# Designing a nanobody against a NADAR family protein

The target was a NADAR family protein from a Bdellovibrionales bacterium.

Target sequence: MKFKGKRLFLVSLLCISTLVEAKGYPDHWWKVVDQKEAKWWEVLPQKAQPGEVVLSKRNELGLLSNFAATPFVLDGKRYASLEGFWQMMLYPESSNDQRINKKVQWKYTREQVAHMVAFEAKKAGDLAYNNMKILGINYVTYQGKKIIYKTSEKGDHYKLILRATLAKLEQNPKVQAVLMQTKGLRLVPDHVQPLDAPPSWKYHKIYMEIRDKDLLKQTL

Starting nanobody, numbered sequentially along the chain: QVQLQESGGGLVQAGGSLRLSCAASGRTSRLYAAGWFRKAPGKEREFVAAINLRTGSTYYADSVKGRFAFSRDNAKNTVYLQMNSLKPEDTAVYYCVASRLADSEDVFESEDAYWGQGTQVTVSS

The two are predicted to dock like this:
Amino acid sequence: MKFKGKRLFLVSLLCISTLVEAKGYPDHWWKVVDQKEAKWWEVLPQKAQPGEVVLSKRNELGLLSNFAATPFVLDGKRYASLEGFWQMMLYPESSNDQRINKKVQWKYTREQVAHMVAFEAKKAGDLAYNNMKILGINYVTYQGKKIIYKTSEKGDHYKLILRATLAKLEQNPKVQAVLMQTKGLRLVPDHVQPLDAPPSWKYHKIYMEIRDKDLLKQTL
Amino acid sequence: QVQLQESGGGLVQAGGSLRLSCAASGRTSRLYAAGWFRKAPGKEREFVAAINLRTGSTYYADSVKGRFAFSRDNAKNTVYLQMNSLKPEDTAVYYCVASRLADSEDVFESEDAYWGQGTQVTVSS
Repeated sequence: MKFKGKRLFLVSLLCISTLVEAKGYPDHWWKVVDQKEAKWWEVLPQKAQPGEVVLSKRNELGLLSNFAATPFVLDGKRYASLEGFWQMMLYPESSNDQRINKKVQWKYTREQVAHMVAFEAKKAGDLAYNNMKILGINYVTYQGKKIIYKTSEKGDHYKLILRATLAKLEQNPKVQAVLMQTKGLRLVPDHVQPLDAPPSWKYHKIYMEIRDKDLLKQTL
Repeated sequence: QVQLQESGGGLVQAGGSLRLSCAASGRTSRLYAAGWFRKAPGKEREFVAAINLRTGSTYYADSVKGRFAFSRDNAKNTVYLQMNSLKPEDTAVYYCVASRLADSEDVFESEDAYWGQGTQVTVSS
């Protein structure tokens, strides 16, 4: 409709309206995945609504998953992934820790979990949740401080996860570059999250906040 | 806070069919995955099928693929396992499971999973 001398595209118009800025996003971010190859829990790239991108583990957007092997240092200690960082906080921190109790067995040490990635770290977390349920404990620890987690507010646990996410981005330039390439898009998880999920579980929103508020430029 | 009740088990001849039902009660709006497991005498409990309750995507163990079909009725908070072409080796107690998570293949092994009491399926030769 902006074409002089063209007759076919009247269409419609409709359409039309104001042009939305087209971004030079990689086409493969929306590449259709064969349903036979999909995991049953997966939200596939082609399910993205207009203005969205799914943070699929099938491409570089998977670097924005907690599972990714994206090592970072926080407060003088090295972690292999955000998942390992998250899950190690469930494990006893010192010899006087209340979670050291004859009712339960701890398969891993906190240090071992800190160096895990992906499904290994998640499995370690599942074992820890079982122990915490038996013990009736609803806190994690970081640097000796008890932190209530799974809260609906952006409290101490959320702030810690945000700080760790910033460290991951600052120390992994490839991940930072991927995040900034998504500017203009709404990030969507590659799995369905509970509606009442704590803010700390909503990693896609944490990344959008960091990207859109320039938090990397404001820290350090 | 979630209770699961299986039904539809019974005795059937090889080649026959059964439909298992699993009705959920309690705080069911927070369930995101359902599955079926089975336990035969002298064997470990094994995975049979899973469904994503939000997307409807299904997954089957190789031993049942093409013979079993997982479905749901969200209005009734009920999931179904249609079992066709049954074999004697399908004989087991079948357990319904549901989870508050649908983010990995291990969601039924976590604290967010709820298990039914099981229903017996016996396939005679």

All structures and binding effects described here came from computer prediction, and none was measured at the bench.

## The binder's loops near target Asp196 and Trp40

The first mutant carried R100K in the binder's CDR3, where Arg100 formed a salt bridge with target Asp196. The swap was predicted to improve binding, and the mutant became the running best. Lys100 lacked that bridge and only grazed target Pro194. Farther along the loop, binder Glu111 left target Tyr129 and Lys150 for Asn130, while binder Asp112 gained a hydrogen bond to Tyr129. The benefit may have come from this resettling of CDR3, since the lysine itself touched so little.

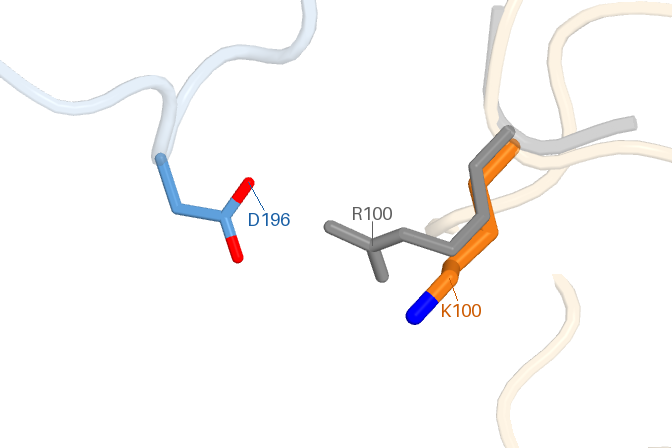
Close-up of R100K with target Asp196, showing the old side chain in gray, the new one in orange and the target in blue. In every panel, a dashed line is a polar contact in that particular model; some don't hold up in repeat predictions, and the text doesn't count them.

Y59M changed a CDR2 tyrosine that rested against target Trp40. Predicted binding was about the same, so the running best kept its tyrosine. Met59 lay against the same tryptophan, suggesting that a flexible nonpolar chain could cover this part of the indole about as well as an aromatic ring.

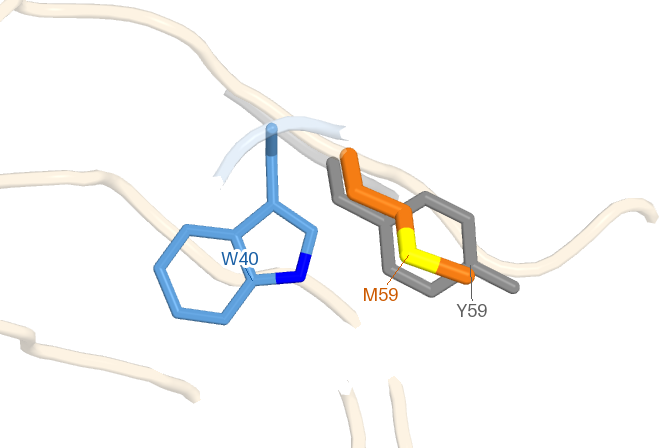
Close-up of Y59M with target Trp40.

## CDR3 from target Pro194 to Phe119

Binder Leu101 sat against target Pro194 and Trp201, and L101D replaced it with a short acid. This mutant was a far poorer predicted binder and was dropped. It could not be placed reliably on the target, so its contacts were unknown. A carboxylate is costly to strip of water, and these two largely nonpolar rings probably offered little in return.

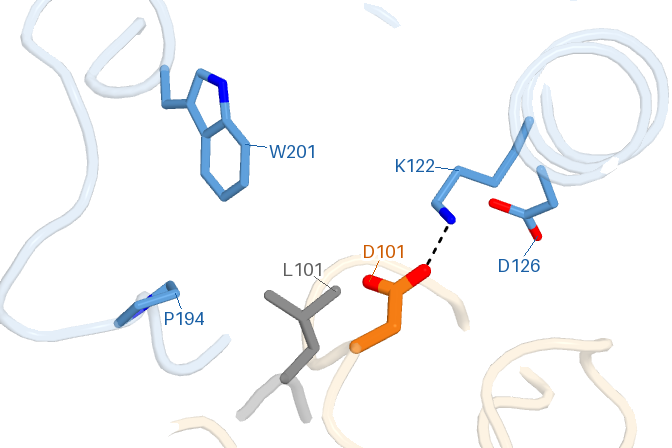
Close-up of L101D with target Lys122, Asp126, Pro194 and Trp201.

D103V removed a binder aspartate that, in the running best, paired with target Lys122 and leaned on His191. The swap was predicted to impair binding severely, and Asp103 was retained. No dependable arrangement of the complex emerged. Valine cannot pair with a lysine's charge, and its branching near the backbone may also have disfavored the shape of the loop.

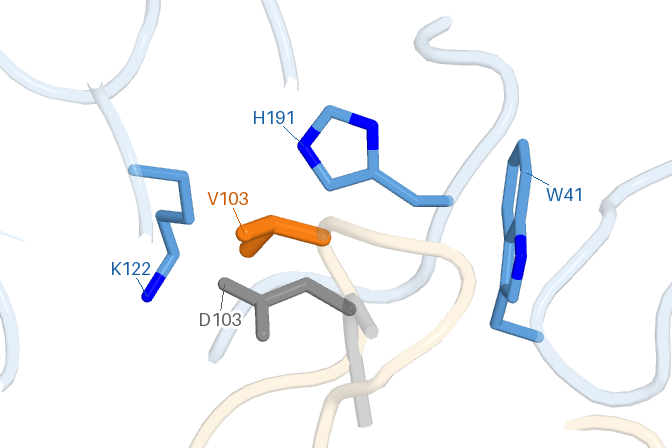
Close-up of D103V with target Trp41, Lys122 and His191.

Next door, S104G stripped the side chain from a binder serine that touched target Phe119 and Lys122. The result was a poorer predicted binder, which was set aside. Its position on the target was uncertain. Glycine offers less surface and frees the backbone, so it may have made CDR3 harder to hold in a binding shape.

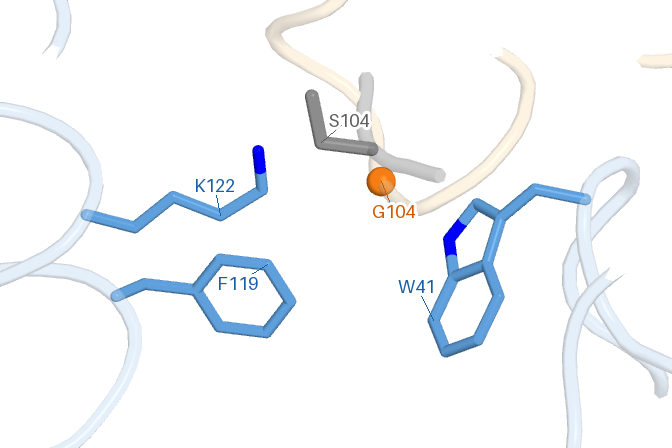
Close-up of S104G with target Trp41, Phe119 and Lys122.

## Around target Asn130 and Asp196

Binder Glu111 lay against target Asn130 and hydrogen-bonded to it through its own backbone. E111D, which kept the charge on a shorter chain, was predicted to impair binding and was not adopted. The modelled complex was too uncertain for contacts to be read. Charge alone was evidently insufficient, and drawing the carboxylate closer to the backbone may have disturbed the local fit.

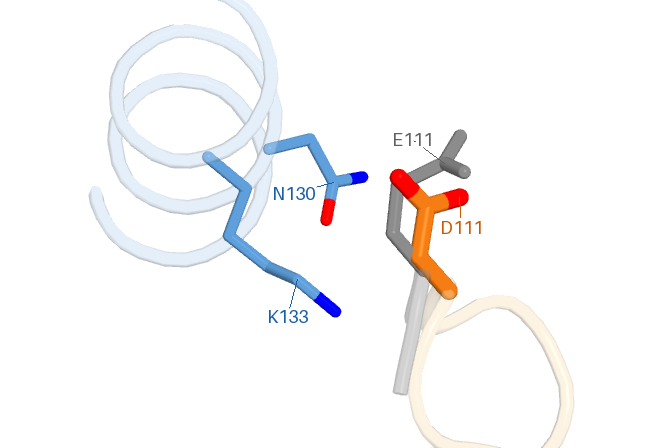
Close-up of E111D with target Asn130 and Lys133.

E111P replaced the same glutamate, with its hold on target Asn130, by a proline. This mutant was a better predicted binder and took over as the running best, now carrying R100K and E111P. Pro111 nestled against target Tyr129, Asn130 and Lys133, and binder Phe108 gained contact with target Trp40. Against that, the backbone hydrogen bond disappeared, as did the bridge from binder Asp103 to target Lys122 and the contact of binder Ser104 with target Phe119. The compact ring probably suited the surface of the target helix while stiffening the loop.

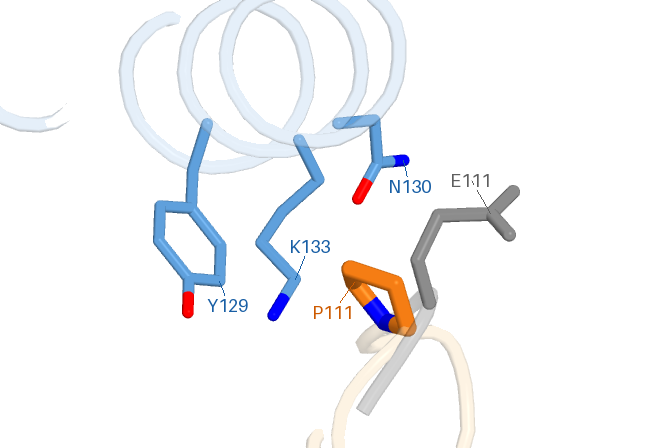
Close-up of E111P with target Tyr129, Asn130 and Lys133.

In CDR1, R30L removed an arginine that formed a salt bridge with target Asp196. Predicted binding hardly moved, and the running best stayed as it was. Leu30 found no lasting contact. Meanwhile, binder Asp103 regained target Lys122, and binder Glu105 traded its bridge to target Lys39 for hydrogen bonds to Trp40 and Trp41. Either the arginine's bridge was worth little or these shifts made up for it.

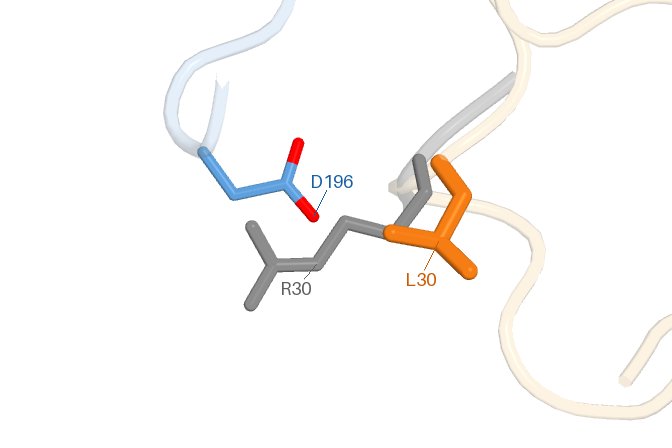
Close-up of R30L with target Asp196.

P111W put the largest side chain in place of the binder proline that touched target Tyr129, Asn130 and Lys133. It gave a poorer predicted binder, so Pro111 remained. Trp111 hydrogen-bonded to Asn130 and still touched Lys133, binder Ser110 also bonded to Asn130, and binder Asp103 recovered its bridge to target Lys122. However, position 111 lost contact with Tyr129, and neighboring Asp112 lost both Tyr129 and Lys133. The bulky indole probably displaced that neighbor at a cost the new bonds could not repay.

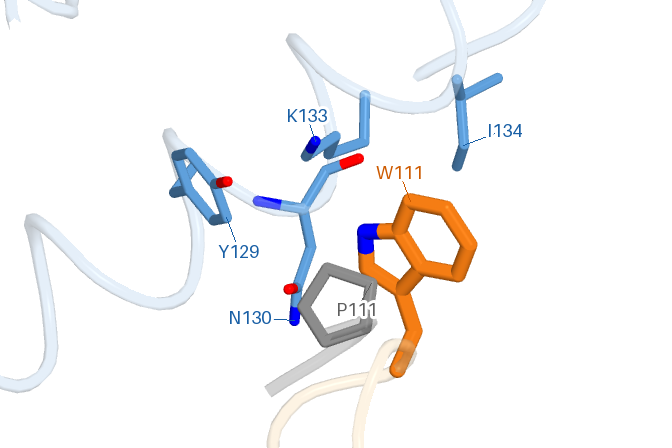
Close-up of P111W with target Tyr129, Asn130, Lys133 and Ile134.

## Target Lys133 and the Val192 loop

Binder Asp112 rested on target Tyr129, hydrogen-bonded to it and formed a salt bridge with Lys133. Lengthening it through D112E was predicted to impair binding, and the aspartate was kept. Glu112 still touched Tyr129 but lost the hydrogen bond and paired with target Lys150 instead of Lys133. Added contacts from binder Asp103, Ser104 and Glu105 did not rescue the mutant. The extra methylene seemed to carry the charge past the spot where it could engage Tyr129 and Lys133 together.

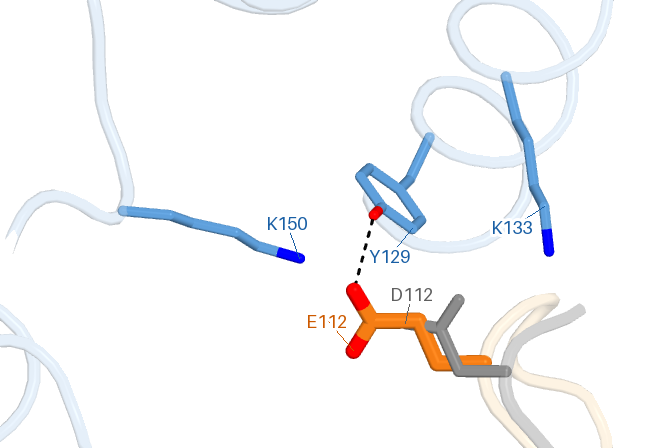
Close-up of D112E with target Tyr129, Lys133 and Lys150.

Y32A cut back a CDR1 tyrosine that spread across target Val192, Gln193 and Pro194. The mutant was a far better predicted binder and became the running best, adding Y32A to R100K and E111P. Ala32 touched only Val192, but other binder residues engaged anew. Asn52 hydrogen-bonded to the backbone of target Trp41, Lys100 bridged to Asp196, and Leu101 gained Gln193 while leaving Trp201. The tyrosine may have acted as a wedge, touching the target itself while keeping the neighboring loops from settling.

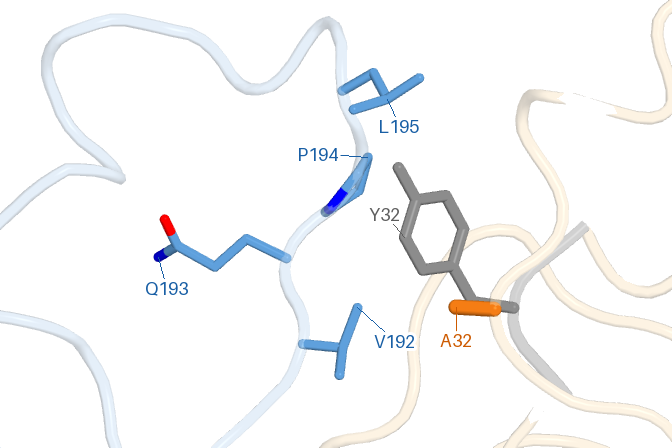
Close-up of Y32A with target Val192, Gln193, Pro194 and Leu195.

D112N took the charge from the binder aspartate that held target Tyr129 and Lys133, while barely altering its shape. A large impairment of binding was predicted, and the swap was discarded. Asn112 kept no consistent contact with the target. The losses spread along CDR3: Lys100 let go of target Asp196, Leu101 left Gln193, and Ala102 lost its backbone-to-backbone hydrogen bond with Val192. Together with D112E, this suggested that position 112 needed both a negative charge and a short reach to anchor the loop.

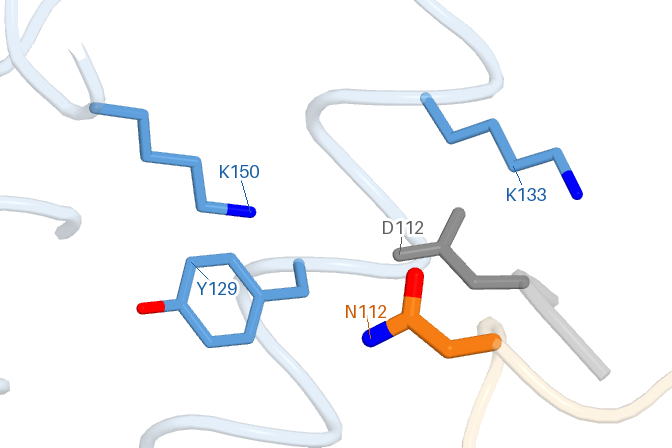
Close-up of D112N with target Tyr129, Lys133 and Lys150.

## CDR2 and CDR1 near target Trp40 and Asp196

I51L exchanged one isomer for another at a CDR2 position that only brushed target Trp40. Predicted binding was essentially unchanged, and Ile51 stayed. Leu51 was just as remote from the target, which probably explained why its different branching mattered so little.

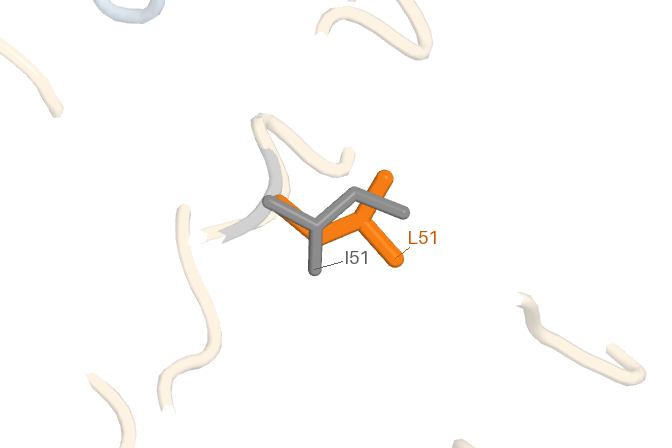
Close-up of I51L, with no target residue near enough to be drawn.

Binder Ala50, also in CDR2, sat directly against target Trp40. A50N was predicted to impair binding and was not carried forward. Asn50 still touched the tryptophan, and binder Ala102 now did too, but binder Glu105 lost its salt bridge with target Lys39. A larger, polar amide probably fitted less comfortably beside the indole than a methyl group had.

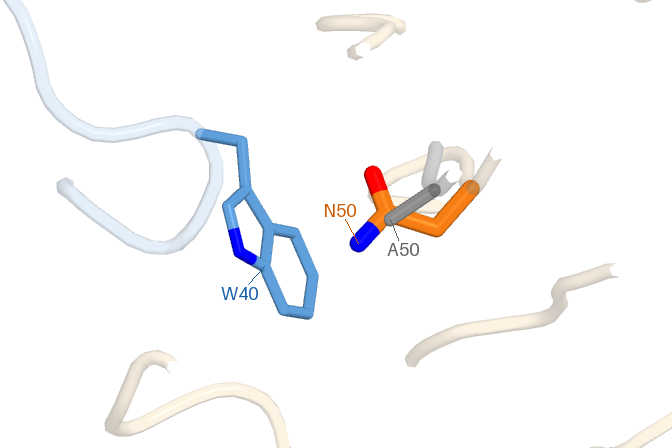
Close-up of A50N with target Trp40.

R30H again replaced the CDR1 arginine paired with target Asp196, this time alongside Ala32. The mutant was neither a better nor a poorer predicted binder, so Arg30 remained. His30 gave up the bridge and leaned on target Leu195. As with R30L, the position appeared tolerant, perhaps because an exposed salt bridge gains little over contact with water.

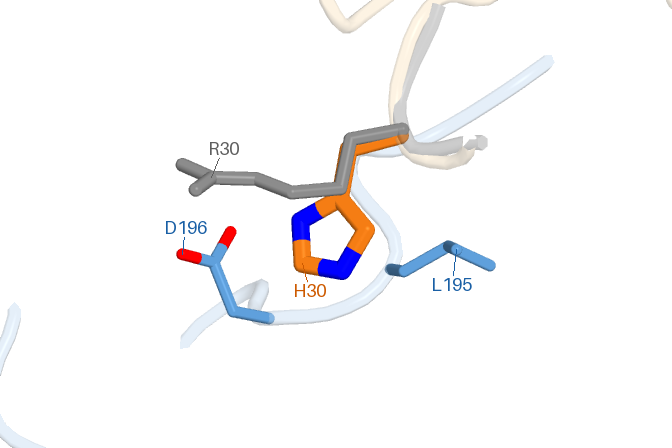
Close-up of R30H with target Leu195 and Asp196.

## What the target wants from a binder

The best design overall carried Y32A, R100K and E111P. It was a far better predicted binder than the starting nanobody, and its interface was modelled with confidence.

Final sequence: QVQLQESGGGLVQAGGSLRLSCAASGRTSRLAAAGWFRKAPGKEREFVAAINLRTGSTYYADSVKGRFAFSRDNAKNTVYLQMNSLKPEDTAVYYCVASKLADSEDVFESPDAYWGQGTQVTVSS

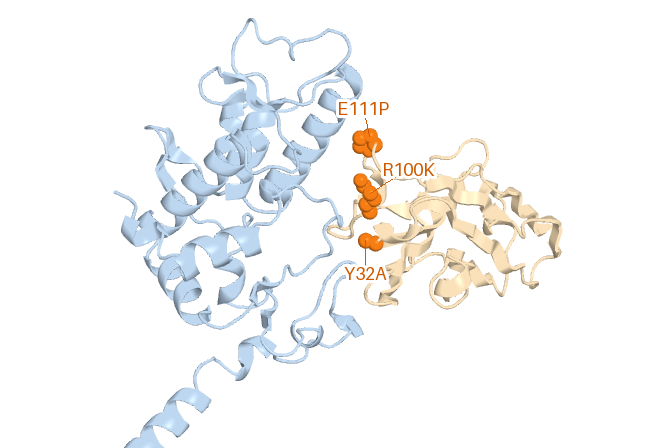
The whole final complex, with the target in pale blue, the binder in pale orange and the side chains that differ from the start as orange spheres.

The predictions favored a close wrap around target Trp40, supplied by binder positions 33, 50, 52, 57, 59, 107 and 108. Alanine was preferred to asparagine at 50, whereas 59 accepted tyrosine or methionine. Along the target loop from Val192 to Asp196, they favored a small residue at binder position 32, lysine over arginine at 100 and nonpolar leucine at 101, with the backbone of Ala102 bonded to Val192.

The target's lysines were met by acids in CDR3: Asp103 at Lys122, Glu105 at Lys39, Asp106 and Glu109 at Lys123, and Asp112 at Lys133. Only positions 103 and 112 among these were varied, and both favored aspartate. Proline was the best residue tried at 111, against target Tyr129 and Lys133. Binder positions 30 and 51 tolerated the swaps tried.

The predictions argued against bulk at binder positions 32 and 111, an acid at 101, glycine at 104, loss of charge at 103 or 112, and a shorter acid at 111 or a longer one at 112. Across these mutants, a side chain's own contacts often seemed to matter less than how well it let its neighbors sit.